Student: How does an antibody grip a surface where arginine and lysine lie among exposed tryptophan and leucine side chains? That is the problem on this face of glutaredoxin.

The target sequence is MKAVVYSRDNCQWCDRVRQLFKSVDIKYIEYKYGVDYTKQEFQQEFGCDATFPQIQIDNKHIGGCKDTLHYLKTKNLI

The starting antibody Fv is VH: EVQLVESGGGLVQPGGSLRLSCATSGYTDNIFADHWVRQAPGKGLEWVASIDTDDDTPNYNQRFKGRFTISLDKSKRTAYLQMNSLRAEDTAVYYCASDFIIFGLYWGQGTLVTVSS VL: DIQMTQSPSSLSASVGDRVTITCRASQSVDDDDGDFLHWYQQKPGKAPKVLISYDDLLASGVPSRFSGSGSGTDFTLTISSLQPEDFATYYCQHEYNDIATFGQGTKVEIK

Computed backbone of the complex, before any changes:
Amino acid sequence: MKAVVYSRDNCQWCDRVRQLFKSVDIKYIEYKYGVDYTKQEFQQEFGCDATFPQIQIDNKHIGGCKDTLHYLKTKNLI
Amino acid sequence: EVQLVESGGGLVQPGGSLRLSCATSGYTDNIFADHWVRQAPGKGLEWVASIDTDDDTPNYNQRFKGRFTISLDKSKRTAYLQMNSLRAEDTAVYYCASDFIIFGLYWGQGTLVTVSS
Amino acid sequence: DIQMTQSPSSLSASVGDRVTITCRASQSVDDDDGDFLHWYQQKPGKAPKVLISYDDLLASGVPSRFSGSGSGTDFTLTISSLQPEDFATYYCQHEYNDIATFGQGTKVEIK
């Protein structure tokens, strides 16, 4: 299982997602706002109302941190 | 399974000091913070302090004005609460609780601190 | 700092009743997609135990009659069909910047 995290600085839910993936041993790569992508690219990919973070698992867009928690619960990983 | 055991409570006179301990055992790799929470008799829960288990950063409830200090001995998997200048209103059951990120706080059984002449 | 106001302070209800407990945060901290809001049950003489994490995630082993909802400043714990073993005090707890804040509690008594 592989994950991708789209994050930003000063984001407590981004911190929580990192902690979550470490605790359940899910490998992830992280792209950071202002380093790896722009606001326009983020909104183009995820929508103009999208918030941080955005999570993909096995090439499927899952959503934010709360969506990821629910997804992992349905997979019995938490 | 994670187990938390508080110790060090007891009777102390006003102005005295006491050090509480919270020993943690089990699957502790997923604990990201340790907390102290107190409950006066017949009252609700009051957060006291926390400490980050990775970098040892403490956070305090400002109400205690520096009288309490949280610390962590990682080699013993034990968190401490040093309480100084104790007052009668500090009488409470003191719980330790661990931030187990997936499931919220996991709590010990508590230790009673009584501050009385 | 965030203050949590929980209501009601106490209630009495019959077995089978739907019970609703609310928490209100003094300000919203939900500028990212989620909340750090948890619910605990405490029975007399016992330590609290988690019922609901992250607004609505049911903890393992907790009966499905418990549910959580809400966002922003307003959060709700619901017991859909109150059972005798649900006599307890319930607390909400909010977390922001490593500071935990508890509501004052709601004591649930069975008629």
């Amino acid at each position: 299982m592989k994950a991708v995290v789209y994050s930003r600085d000063n984001c407590q839910w981004c911190d929580r997602v990192r902690q979550l993936f470490k605790s359940v041993d899910i490998k992830y790569i992280e792209y950071k706002y202002g380093v790896d992508y722009t606001k326009q690219e983020f909104q183009q990919e995820f929508g103009c109302d999208a918030t941080f973070p955005q999570i993909q698992i096995d090439n499927k867009h899952i959503g934010g941190c709360k969506d990821t928690l629910h997804y992992l619960k349905t997979k019995n990983l938490i | 399974e994670v187990q938390l055991v508080e110790s060090g409570g007891g009777l102390v006179q006003p102005g005295g000091s006491l050090r509480l301990s919270c020993a943690t055992s089990g699957y502790t790799d997923n604990i990201f913070a340790d907390h102290w929470v107190r409950q006066a008799p017949g009252k609700g829960l009051e957060w006291v302090a926390s400490i980050d288990t990775d970098d040892d950063t403490p956070n305090y409830n400002q109400r205690f004005k520096g009288r309490f200090t949280i610390s962590l001995d990682k080699s013993k998997r034990t968190a401490y609460l040093q309480m100084n200048s104790l007052r009668a209103e500090d009488t409470a059951v003191y719980y330790c609780a661990s931030d187990f990120i997936i499931f919220g706080l996991y709590w010990g059984q508590g230790t009673l601190v009584t501050v009385s002449s | 700092d965030i203050q949590m106001t929980q209501s009601p302070s106490s209630l009495s209800a019959s077995v089978g009743d739907r019970v609703t407990i609310t928490c209100r945060a003094s300000q919203s901290v939900d500028d990212d997609d989620g909340d750090f809001l948890h619910w605990y049950q405490q029975k007399p003489g016992k330590a609290p135990k988690v019922l609901i994490s992250y607004d609505d995630l049911l903890a393992s082993g907790v009966p499905s009659r418990f549910s959580g909802s809400g966002s922003g400043t307003d959060f709700t714990l619901t017991i859909s069909s109150l059972q005798p073993e649900d006599f307890a005090t319930y607390y909400c707890q909010h977390e922001y910047n490593d500071i935990a804040t508890f509501g004052q509690g709601t004591k649930v008594e069975i008629k």

Tutor: Charged groups need polar partners or water, while greasy ones favor burial. All the structures and binding outcomes we discuss are computed, and none is measured. Numbering is sequential along each chain, and residues without a chain label are the target's. Each step is compared with the reference, the best design up to then.

Student: Light-chain G34 hydrogen-bonds to W13 through its backbone. What does G34M do?

Tutor: It brings a predicted loss. Methionine touches W13, C65 and K66, but the backbone bond goes, as does the salt bridge from light-chain D32 to R8. A side chain here probably displaces the loop.

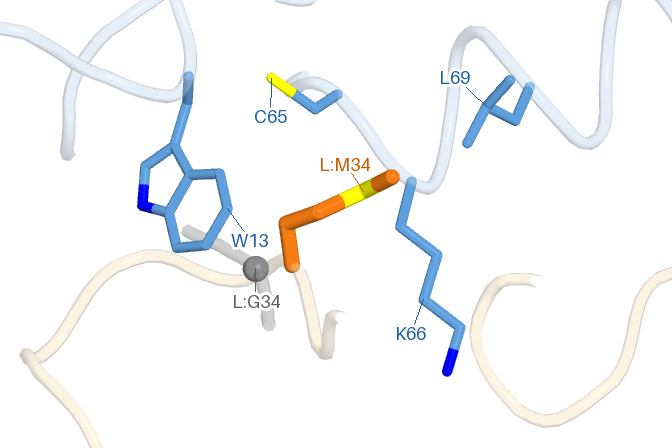
Light-chain G34M near W13, C65, K66 and L69, with the old residue gray, the new orange and the target blue. The close-ups each come from a single predicted structure, whose polar contacts are dashed; a bond that most other predictions lack is treated as absent in the text.

Student: And G34L, at the same light-chain contact with W13?

Tutor: Another predicted loss, with no reliable placement of the antibody. Both swaps suggest this spot needs glycine's smallness or backbone freedom.

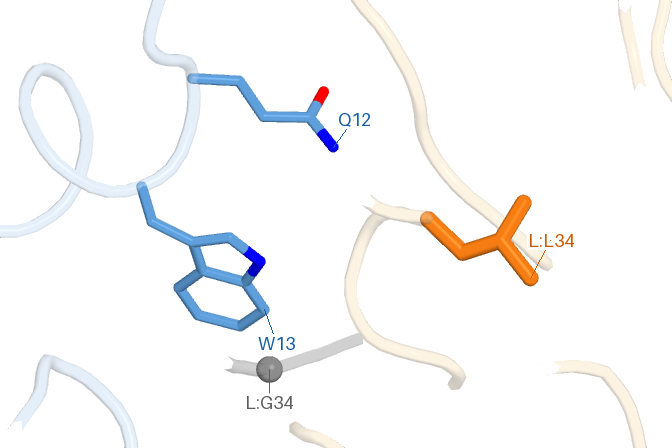
Light-chain G34L laid onto the earlier design's pose, beside Q12 and W13.

Student: Light-chain D56 pairs with K66 and hydrogen-bonds to H70, while the light-chain L58 backbone bonds to K73. What about D56Y with L58R?

Tutor: The pair gives a predicted loss, and the pose is uncertain. Removing an acid and adding a base near lysines may be unfavorable.

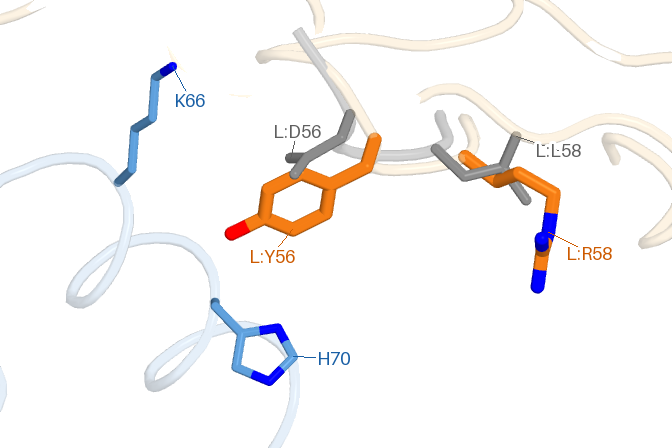
Light-chain D56Y and L58R, with K66 and H70.

Student: Heavy-chain I102 touches I78, and light-chain F36 lies against Q12, W13 and R16. How do I102F and F36R fare?

Tutor: The predicted loss is large, leaving no dependable pose. Arginine could repel R16, or phenylalanine could crowd its neighbors; this step cannot separate them.

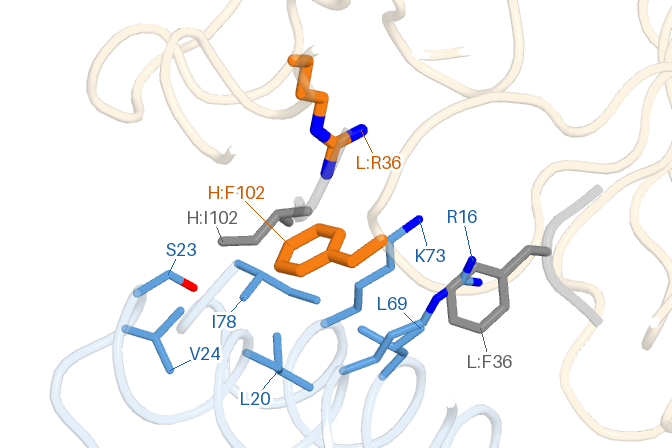
Heavy-chain I102F and light-chain F36R, with target residues including R16, L20 and I78.

Student: Light-chain E95 forms a salt bridge with R16. What happens with E95D?

Tutor: A large predicted loss follows, and the complex has no trustworthy arrangement. The charge is unchanged, so aspartate may simply be too short.

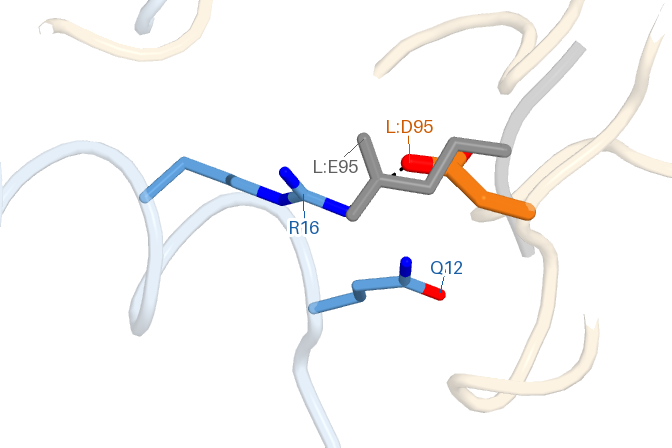
Light-chain E95D, with Q12 and R16.

Student: Heavy-chain I101 rests against R16 and L20. Suppose I101E comes with light-chain F36Y, at the ring touching Q12, W13 and R16?

Tutor: That is a large predicted gain, and both swaps enter the reference. Heavy-chain E101 meets S23, and light-chain Y36 contacts W13 and K66. Heavy-chain I102 trades I78 for R16, while heavy-chain D29 and F32 reach K22. The interface seems to resettle, though neither swap can claim the credit alone.

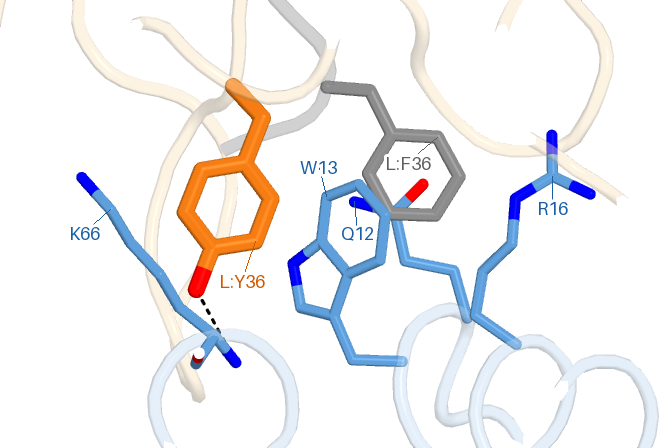
Light-chain F36Y, with Q12, W13, R16 and K66.

Student: Light-chain Y36 now touches W13 and K66, and light-chain Y96 only grazes Q12. What of Y36F with Y96L?

Tutor: Together they produce a predicted loss. Phenylalanine resumes its earlier contacts and leucine still just brushes Q12, but light-chain D30 loses its hydrogen bonds to Q12 and W13. That disruption may explain the result.

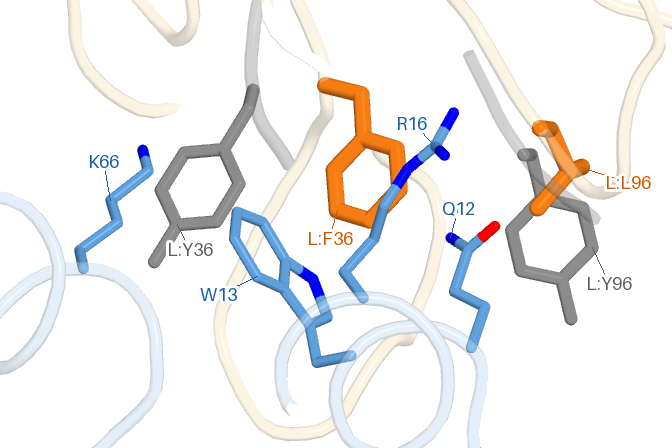
Light-chain Y36F and Y96L, with Q12, W13, R16 and K66.

Student: Heavy-chain N30 sits against S23. How about N30F?

Tutor: It causes a large predicted loss. The ring contacts K22 and S23, but the backbone bond between heavy-chain D29 and K22 disappears. Bulk probably distorts this polar edge.

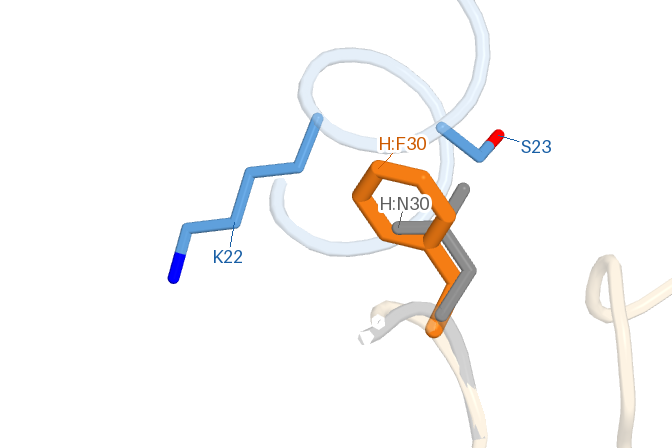
Heavy-chain N30F, with K22 and S23.

Student: Heavy-chain F32 touches Q19 and K22, and light-chain Y54 touches W13 and L69. What comes of F32L with Y54V?

Tutor: Again the predicted loss is large. Leucine contacts R16 and Q19, valine contacts K66 and L69, and hydrogen bonds to K22 and Q12 vanish elsewhere. Smaller side chains may fail to replace the rings' broad surfaces.

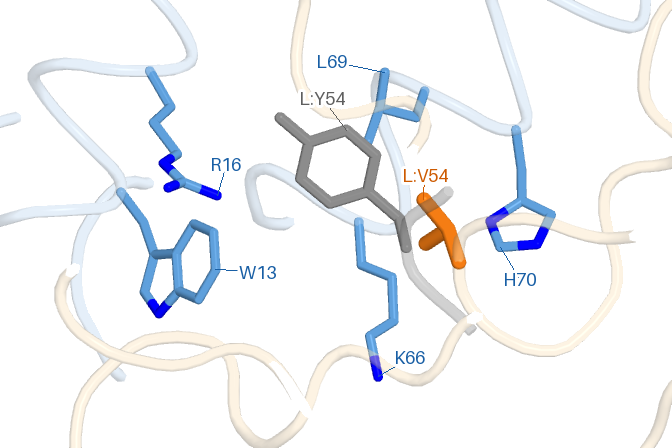
Light-chain Y54V, with W13, R16, K66, L69 and H70.

Student: Light-chain D55 pairs with K66, and light-chain D56 hydrogen-bonds to H70. And if they become D55G and D56S?

Tutor: The result is a large predicted loss, without a convincing pose. This basic patch likely needs at least one of those acids.

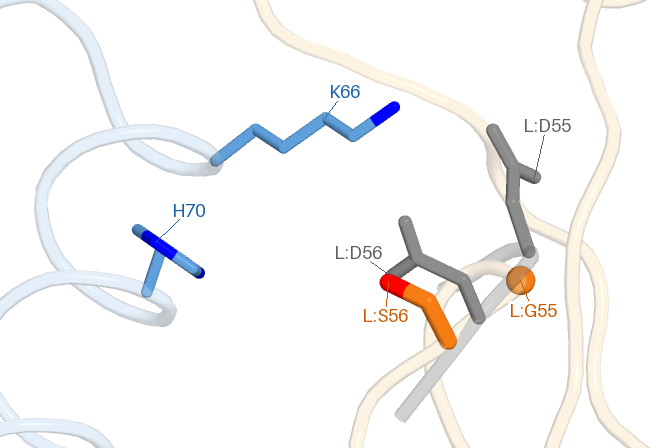
Light-chain D55G and D56S, with K66 and H70.

Student: Light-chain N97 bonds to Q12 through its backbone. What does N97F do?

Tutor: It yields a predicted gain and joins the reference. The backbone bond survives, and the ring settles against C11 and Q12. Light-chain D32 also reaches T51, and light-chain Y54 hydrogen-bonds to R16. The ring apparently adds packing without sacrificing the bond.

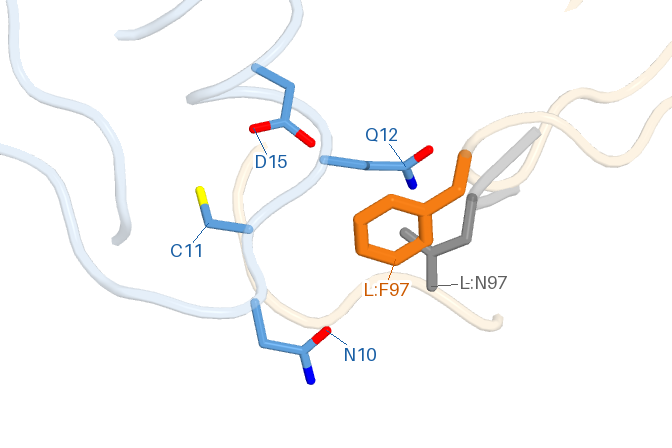
Light-chain N97F, with N10, C11, Q12 and D15.

Student: Heavy-chain D99 makes a salt bridge with R16. What about D99E?

Tutor: That comes out as a predicted loss. The bridge persists, so the contacts offer no explanation; perhaps the longer side chain is strained.

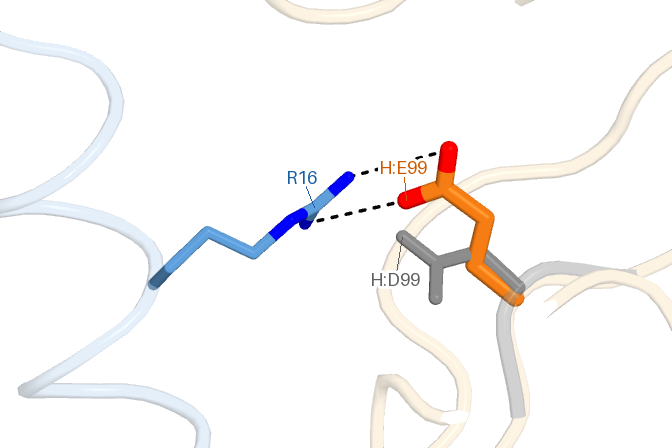
Heavy-chain D99E, with R16.

Student: Light-chain D35 has no lasting target contact, and light-chain Y36 touches W13 and K66. How do D35E and Y36M fare?

Tutor: They deliver a predicted gain, and the reference takes both. Methionine lies along Q12, W13 and R16, while the backbones of light-chain E35 and D33 now bond to K66. The loop may fit more closely, through either swap or both.

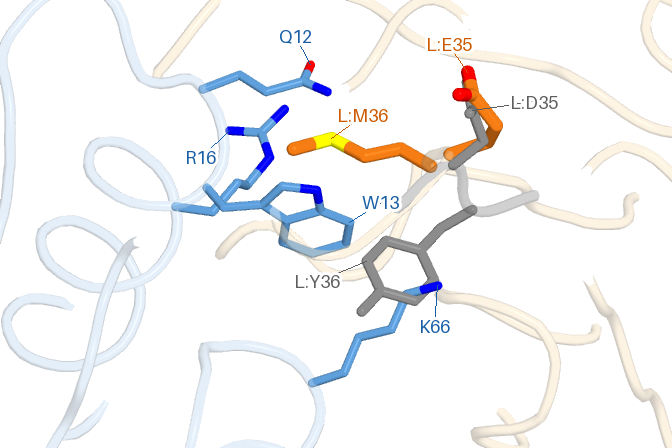
Light-chain D35E and Y36M, with Q12, W13, R16 and K66.

Student: Light-chain Y54 touches W13 and L69 and bonds to R16; light-chain D56 bonds to H70. What follows from Y54Q with D56L?

Tutor: A large predicted loss. Glutamine retains only W13, leucine skims L69 and H70, and heavy-chain F103 leaves L69 and I78. Losing both packing and hydrogen bonds probably loosens this side.

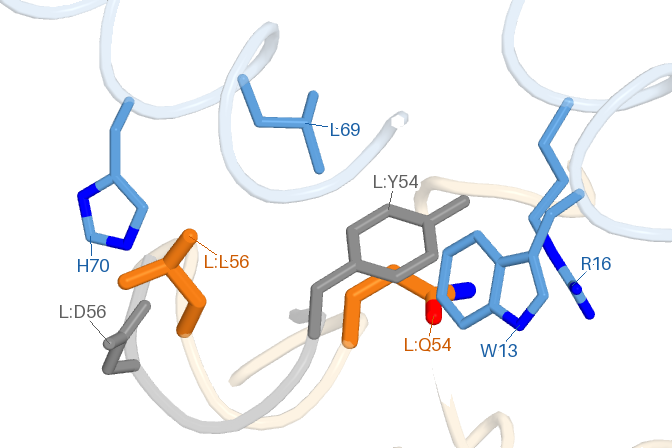
Light-chain Y54Q and D56L, with W13, R16, L69 and H70.

Student: Light-chain D33 nestles against W13, G64 and K66, bonding to the backbone of C65 and K66. What about D33S with Y54E, at that light-chain tyrosine contacting W13, L69 and R16?

Tutor: The predicted loss is large, and the placement becomes unreliable. Serine may not sustain aspartate's bonds, and glutamate would put charge against greasy residues.

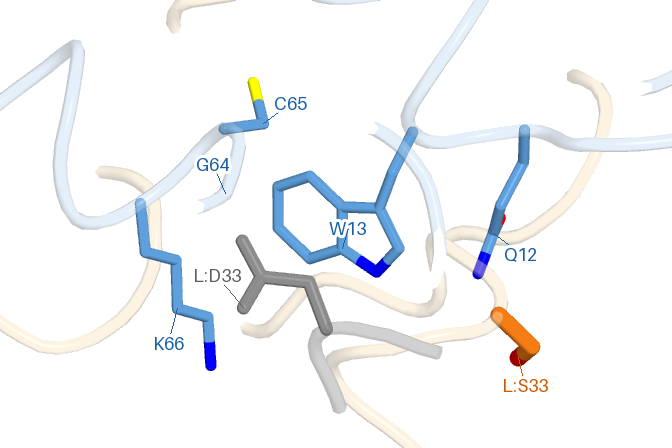
Light-chain D33S laid onto the earlier design's pose, with Q12, W13, G64, C65 and K66.

Student: Which design is best overall?

Tutor: The one carrying heavy-chain I101E and light-chain D35E, F36M and N97F, a large predicted gain over the start with a confidently modelled interface.

Its sequence is VH: EVQLVESGGGLVQPGGSLRLSCATSGYTDNIFADHWVRQAPGKGLEWVASIDTDDDTPNYNQRFKGRFTISLDKSKRTAYLQMNSLRAEDTAVYYCASDFEIFGLYWGQGTLVTVSS VL: DIQMTQSPSSLSASVGDRVTITCRASQSVDDDDGEMLHWYQQKPGKAPKVLISYDDLLASGVPSRFSGSGSGTDFTLTISSLQPEDFATYYCQHEYFDIATFGQGTKVEIK

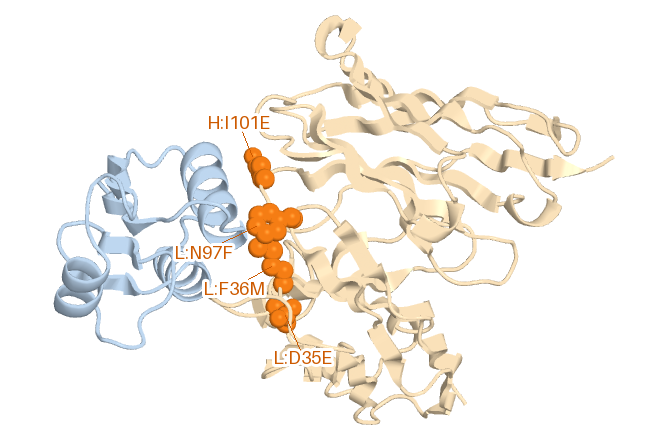
The whole final complex, target pale blue and binder pale orange, with side chains that differ from the start as orange spheres.

Student: So what does this target want from a binder?

Tutor: The predictions favor acids of the right length facing its basic residues: heavy-chain D99 and light-chain E95 at R16, and light-chain D32, D55 and D56 at R8, K66 and H70 respectively.

Around W13 they favor a close-fitting light-chain loop, with D33, G34, E35 and M36, plus light-chain F97 over C11 and Q12. Rings appear useful at light-chain Y54 and heavy-chain F32, though these change only in paired swaps. The heavy chain covers the Q19 to S23 stretch with help from N30, E101 and I102.

They disfavor bulk at light-chain G34 or heavy-chain N30, resizing the acids at R16, and stripping the acids facing K66 and H70. Above all, they warn against buying extra packing at the cost of an existing backbone hydrogen bond.